The target was an AMP-binding enzyme C-terminal domain-containing protein from Geodermatophilus africanus.

Target sequence: MEGRADDVLRFPGVTLRPLTLRSVFVATPEVVEYQVRQTARGVHAAAVVAAALDRAGLADRLRTALAGAGLPDPVVTVETVTAVPVDARTGKAKRFLSLAPGTAS

Starting minibinder sequence: HIALGFFYLLNARGVPLPESSEEAERAYEEYLRFVRERYGEAFARRVERLVRRAVREGRFSAEANSILSALFEKFRRRLAAQ

Predicted structure:
């Protein structure tokens, strides 16, 4: 584990704050918890859901948010999962994982 | 029984314990009602099963960690707004 978490998603020529994507999840009540992983061309979202999720609709809204933030031709995938990793001591989920994690080993 | 066990597990994460067993039961019932009202009966039953298992085992499962912490944070905000 690196010595600090980095919530900012950095793409060539574009830096994206998690707030931009968080707003999409807030507007998606079926999603109880989520984790977004940066990919080379966008993001992959894992969602823990309380009800059936329109995955294509969520992917499209995330893609639109990325495009609006300046990412050219973003690619978004969405999956539903039973769990996302949380810190067992605090219950906090790490909701945003950058493509270049700070882990040094 | 379940209610107090649930709050002991949350207390390990910094949530203050209810003042009494009666308060724990009331808070747990309110929590489940919150879940049912917001997410429906089927999901509320899933949450209750996760809590019962966690209390029996003395710890949250991976699934419970993802769901129960997020839901309790939302519930706590709702209580503060009352």
């Amino acid at each position: 584990m690196e010595g600090r978490a980095d919530d900012v998603l950095r793409f060539p020529g574009v830096t994206l704050r998690p707030l931009t994507l968080r707003s999409v999840f807030v507007a998606t009540p079926e999603v109880v918890e989520y984790q977004v992983r940066q990919t080379a061309r966008g993001v992959h979202a894992a969602a823990v859901v309380a009800a059936a999720l329109d995955r294509a609709g969520l992917a499209d809204r995330l893609r639109t948010a990325l495009a609006g933030a300046g990412l050219p031709d973003p690619v978004v995938t969405v999956e539903t999962v039973t769990a996302v990793p949380v810190d067992a001591r605090t219950g906090k989920a790490k909701r945003f994982l950058s493509l270049a994690p700070g882990t040094a080993s | 029984h379940i209610a107090l066990g649930f709050f002991y597990l949350l207390n390990a994460r910094g949530v203050p314990l209810p003042e009494s067993s009666e308060e724990a039961e009331r808070a747990y019932e309110e929590y489940l009602r919150f879940v049912r009202e917001r997410y429906g009966e089927a999901f509320a039953r899933r949450v209750e099963r996760l809590v019962r298992r966690a209390v029996r085992e003395g710890r949250f499962s991976a699934e419970a960690n993802s769901i129960l912490s997020a839901l309790f944070e939302k519930f706590r905000r709702r209580l503060a707004a009352q």

All complexes were modeled, so the structures and binding outcomes are predictions rather than measurements.

## Mutant 1

F43Q + E63G + S69E gave a large predicted loss relative to the starting design, the initial template. Binder Phe43, in helix 3, had packed against target Val32 and Ala50, and binder Ser69, in helix 4, against target Gly91. The mutant could not be placed reliably. Polar glutamine may have suited the nonpolar patch poorly, although glycine at 63 could also have loosened helix 4.

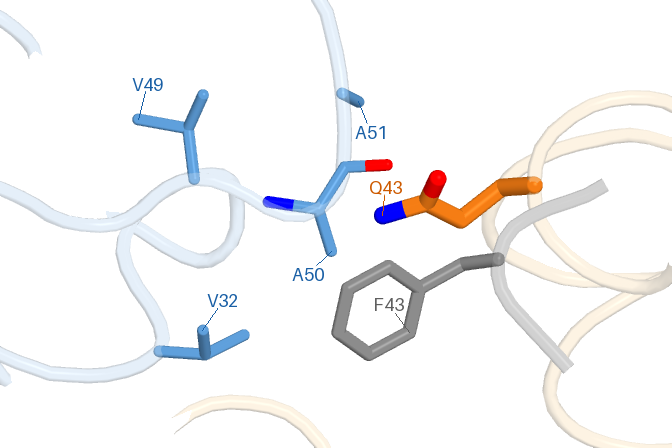
F43Q near target Val32 and Ala50, with the old side chain gray, the new one orange and target residues blue. In every panel, a dashed line is a polar contact in that particular model; the description keeps to bonds found in a majority of the models.

## Mutant 2

With Y31F + K74R, predicted binding was stronger. Binder position 31, in helix 2, made no steady target contact either way. In helix 4, Lys74 had only grazed target Val32, whereas arginine hydrogen-bonded to its backbone. That bond plausibly outweighed any repulsion from nearby target Arg95. This mutant became the template.

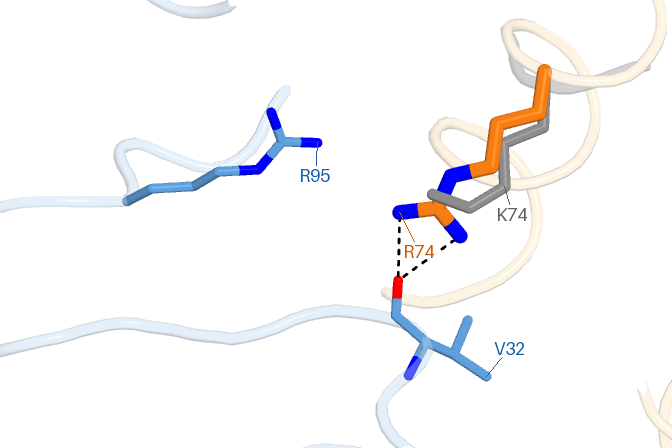
K74R beside target Val32 and Arg95.

## Mutant 3

A62R + N65R + L68V was expected to reduce affinity sharply. Within binder helix 4, position 62 still only brushed target Ala83, and position 68 remained out of contact. Asn65 had packed against target Val86, a contact that the long, charged arginine failed to keep and a likely part of the loss.

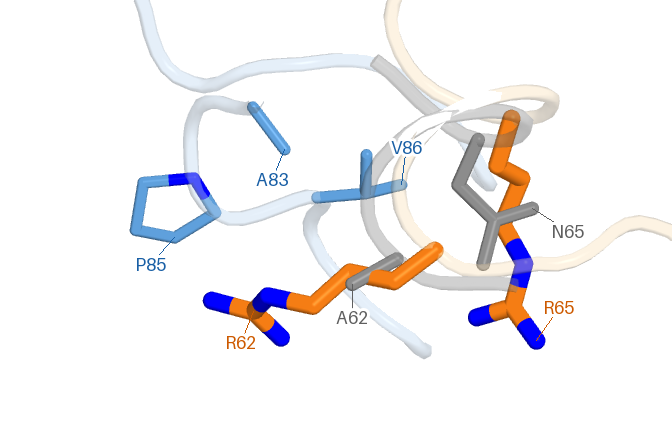
N65R and A62R near target Ala83, Pro85 and Val86.

## Mutant 4

F43M + E63A was expected to be a much weaker binder, and its placement was uncertain. Binder Glu63 had scarcely reached target Thr82 and Ala83, so suspicion fell on the loss of Phe43. Methionine is hydrophobic, but may have covered target Val32 and Ala50 less well than a rigid ring.

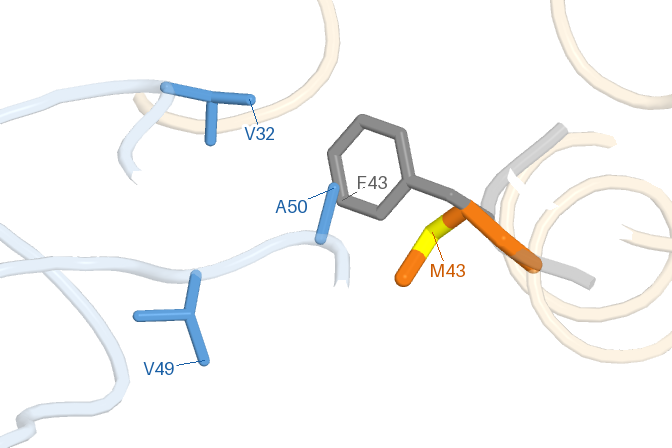
F43M beside target Val32, Val49 and Ala50.

## Mutant 5

A62D + A70G produced a predicted gain and became the template. Binder position 62 stayed marginal. Ala70 had packed against target Glu33, whereas Gly70 hydrogen-bonded to it through the backbone. Binder Ser69 gained hydrogen bonds to target Glu33 and the Ala93 backbone, and binder Arg13 to the target Ala88 backbone, although binder Ile67 lost its packing on target Val48. Removing a methyl group may have let helix 4 settle closer to the target strand.

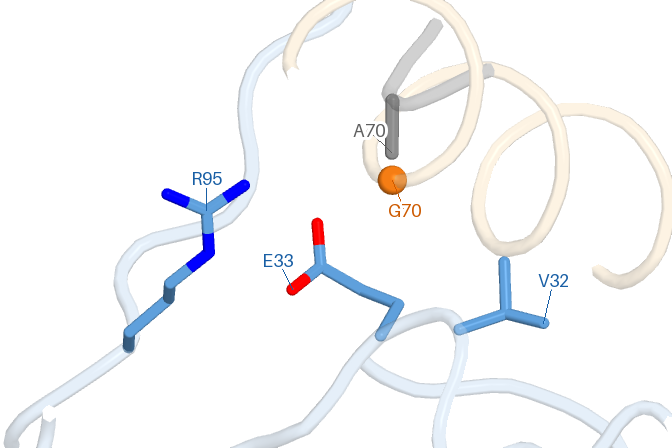
A70G with target Val32, Glu33 and Arg95.

## Mutant 6

Predicted binding was far weaker for Y39L + E73Q + R74Y, which had no dependable placement. The mutations removed the binder's Tyr39 ring from target Val32 and Ala50, its Glu73 salt bridge with target Arg95, and the Arg74 side chain, which in this template bonded to the target Val31 backbone. Their separate effects could not be resolved.

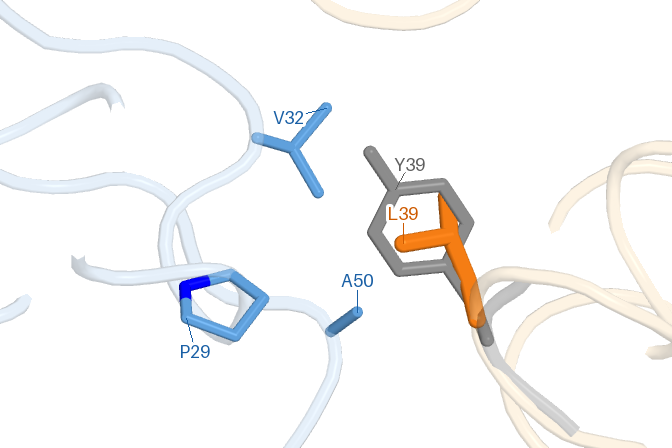
Y39L, overlaid on the template's pose, near target Pro29, Val32 and Ala50.

## Mutant 7

E63V + N65Y brought a large predicted loss, with no reliable binding position. Tyrosine may have been too bulky where binder Asn65 had rested against target Val86. Valine, which favors helices less than glutamate does, could also have unsettled binder helix 4.

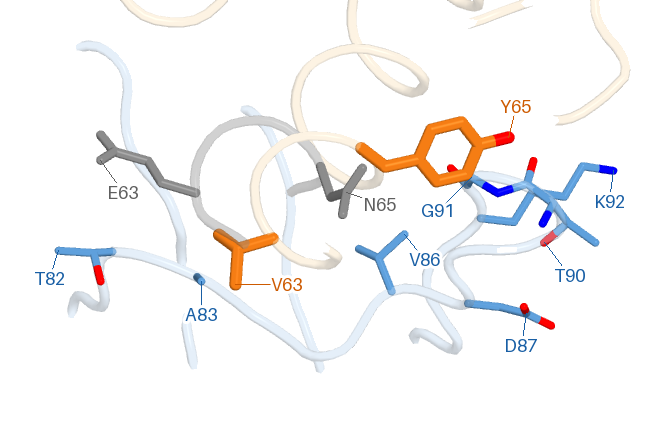
E63V and N65Y, overlaid on the template's pose, near target Thr82, Ala83 and Val86.

## Mutant 8

R13F + E63Q was expected to reduce affinity. Arg13, in binder helix 1, had packed on target Gly91 and bonded to the Ala88 backbone. Phenylalanine lay against target Ala88, Thr90 and Gly91 but could not donate that bond, and binder Arg74 also lost its bond to target Val31. Position 63 remained peripheral. The added nonpolar contact apparently did not compensate.

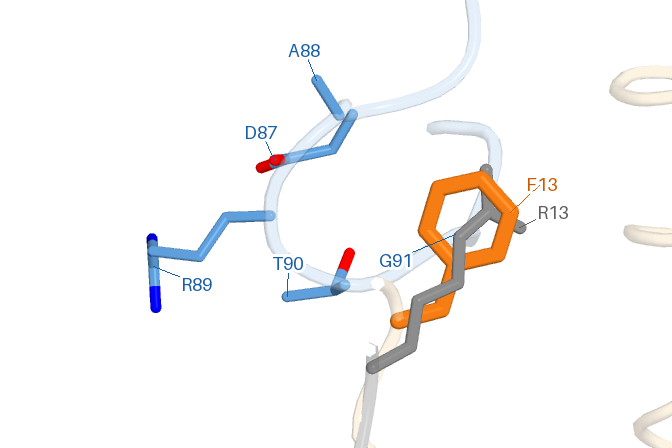
R13F beside the target loop from Asp87 to Gly91.

## Mutant 9

For R13N + R46Y + I67L, predicted binding was weaker. The shorter binder Asn13 hardly reached the target loop, Tyr46 lost the bond that Arg46 had made from helix 3 to the target Val49 backbone, and position 67 stayed marginal. Binder Tyr39 and Phe43 lost their packing on target Val32, as did binder Asn65 on target Val86. New contacts with target Pro29, Val48 and Thr82 suggested a shifted, less favorable fit.

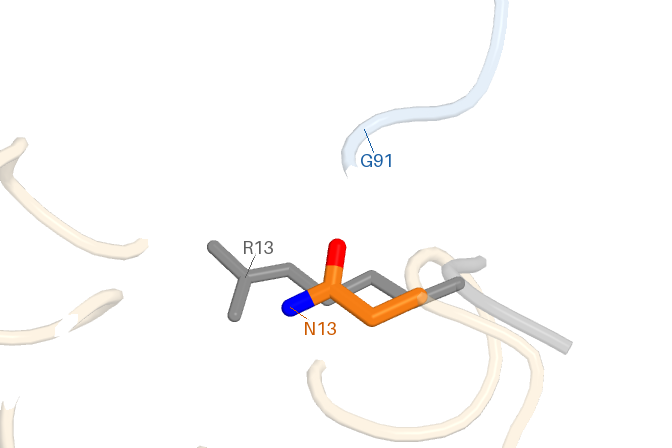
R13N near target Gly91, with the template overlaid on the mutant's pose.

## Mutant 10

R46F + E73D was expected to be a far weaker binder and could not be positioned with confidence. Phenylalanine could not reproduce the bond from binder Arg46 to the target Val49 backbone. Aspartate kept the charge of binder Glu73, but with less reach toward target Arg95 and a lower preference for helices.

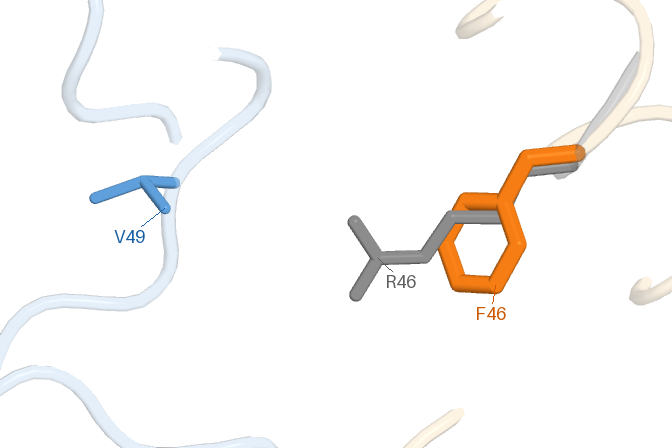
R46F, overlaid on the template's pose, beside target Val49.

## Mutant 11

A large predicted loss followed G70F + E73W, and the modeled placement was unreliable. Binder Gly70 had lain close enough to bond its backbone to target Glu33, probably leaving no room for a ring. Tryptophan added further bulk in place of the binder's salt bridge to target Arg95.

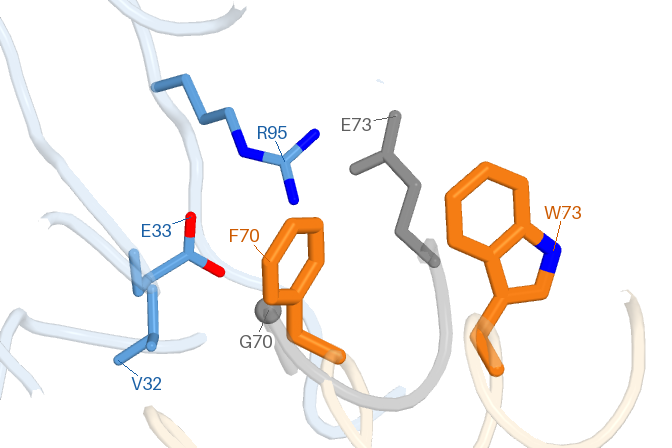
G70F and E73W near target Val32, Glu33 and Arg95.

## Mutant 12

N65R + R74K was expected to be a weaker binder. Binder Arg65 only skimmed target Val86, Lys74 failed to keep the arginine's bond to the target Val31 backbone, and binder Arg13 lost its bond to target Ala88. Positive charge alone seemed insufficient at 74, where arginine offered more reach and more hydrogen-bond donors.

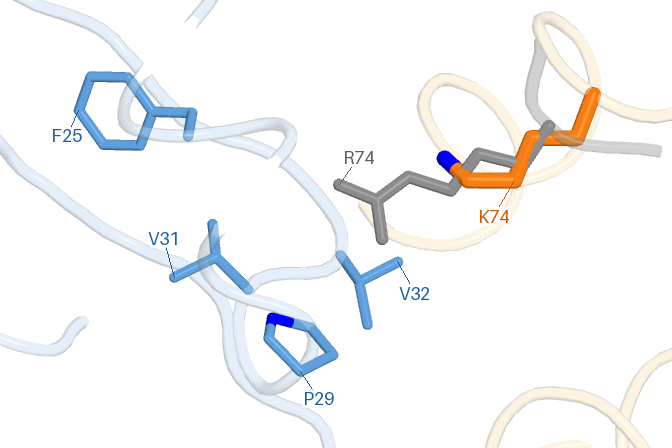
R74K near target Pro29, Val31 and Val32.

## Mutant 13

With G70P + R74K, predicted binding was weaker. Binder Pro70 packed against target Val32 and Glu33 but, lacking a backbone NH, could not keep the bond to Glu33. Lys74 again made only slight contact. Binder Ser69 lost its bonds to target Glu33 and Ala93, and binder Arg13 its packing on target Gly91. Renewed packing of binder Ile67 on target Val48 evidently did not offset this.

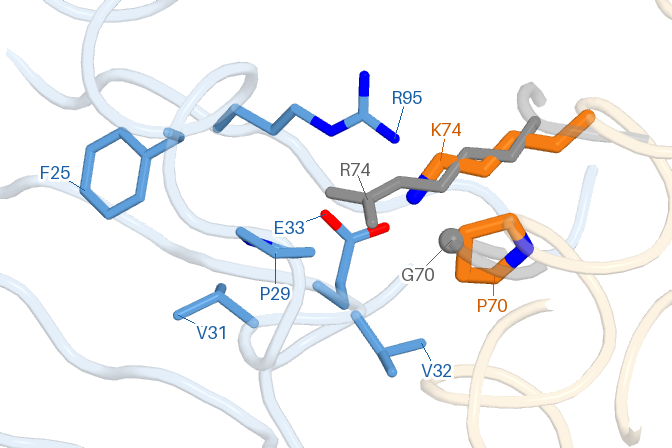
G70P and R74K near target Val31, Val32 and Glu33.

## Mutant 14

R13E + Y39H was expected to reduce affinity greatly. Binder Glu13 barely reached target Gly91 and lost the bond to Ala88, as expected of a side chain unable to donate to a backbone carbonyl. The smaller, more polar His39, in binder helix 2, kept target Ala50 but not Val32. Binder Arg74 also lost its bond to target Val31.

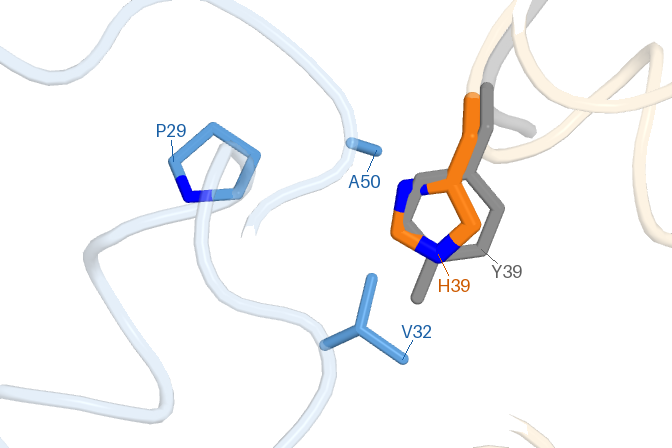
Y39H beside target Pro29, Val32 and Ala50.

## Mutant 15

Predicted binding was much weaker for F43Y + I67S, with no convincing placement. The added hydroxyl at binder position 43 may have fitted poorly against target Val32 and Ala50. Binder Ile67 had touched the target only lightly, but serine there might have weakened the binder's own packing.

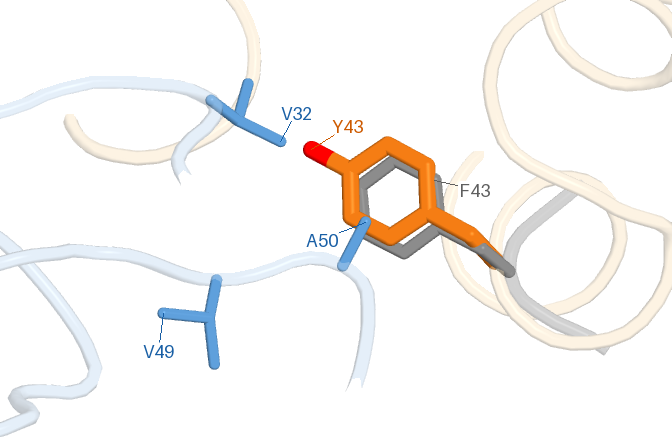
F43Y, overlaid on the template's pose, near target Val32, Val49 and Ala50.

## Mutant 16

A27L + L71I + E73Q was expected to enhance affinity and became the template. Binder position 27, in helix 2, stayed out of contact, Ile71 packed on target Val32 as leucine had, and binder Arg74 gained packing there while lying near target Arg95. Yet Gln73 gave up the salt bridge to Arg95, and binder Arg13 and Ser69 lost bonds to the target backbone. The contacts did not clearly explain the gain, but the salt bridge proved dispensable here.

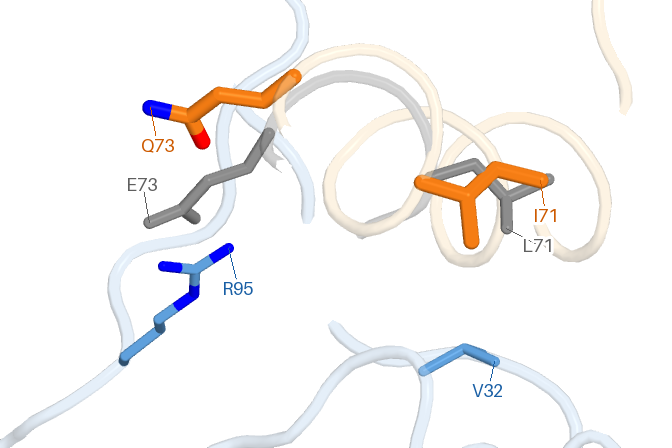
L71I and E73Q near target Val32 and Arg95.

## Mutant 17

S66Y + R74Q gave a large predicted loss and no trustworthy placement. Binder Ser66 had packed on target Ala83 and bonded to the Val84 backbone, a close fit that tyrosine probably could not share. The shorter Gln74 may also have lost the arginine's hold on target Val32.

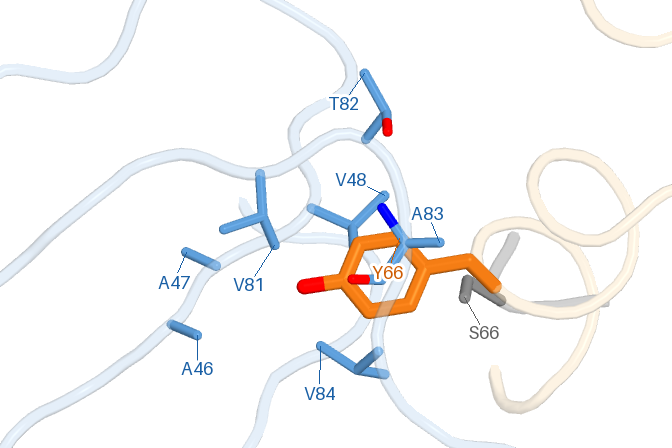
S66Y, overlaid on the template's pose, near target Val48, Ala83 and Val84.

## The resulting design

Mutant 16 was the best overall, with a confidently modeled interface and far stronger predicted binding than the starting design. It carried A27L + Y31F + A62D + A70G + L71I + E73Q + K74R.

Final sequence: HIALGFFYLLNARGVPLPESSEEAERLYEEFLRFVRERYGEAFARRVERLVRRAVREGRFSDEANSILSGIFQRFRRRLAAQ

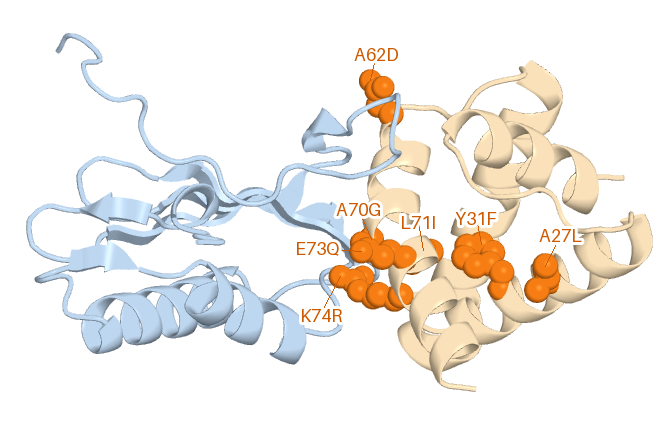
The final complex, with the target pale blue, the binder pale orange and side chains differing from the start as orange spheres.

Because mutations always came in groups, the preferences at individual positions remained inferences. The predictions favored a nonpolar cover over target Val32 and Ala50, built from binder Tyr39 and Phe43, with isoleucine or leucine at 71 also meeting Val32. They favored small residues along binder helix 4: Asn65 against target Val86, Ser66 at the target Val84 backbone, and Ser69 and Gly70 bonding to target Glu33. Arginine was preferred at binder position 74, bonding to the target backbone at Val31 or Val32, and at 13, reaching the target loop around Gly91. Mutants that replaced binder Arg46 with a ring also fared worse, although its bond was not among the final contacts.

The predictions disfavored replacing either ring at binder positions 39 and 43, adding bulk at 65, 66 or 70, and trading those arginines even for lysine, as tried at 74. A salt bridge to target Arg95 was not required.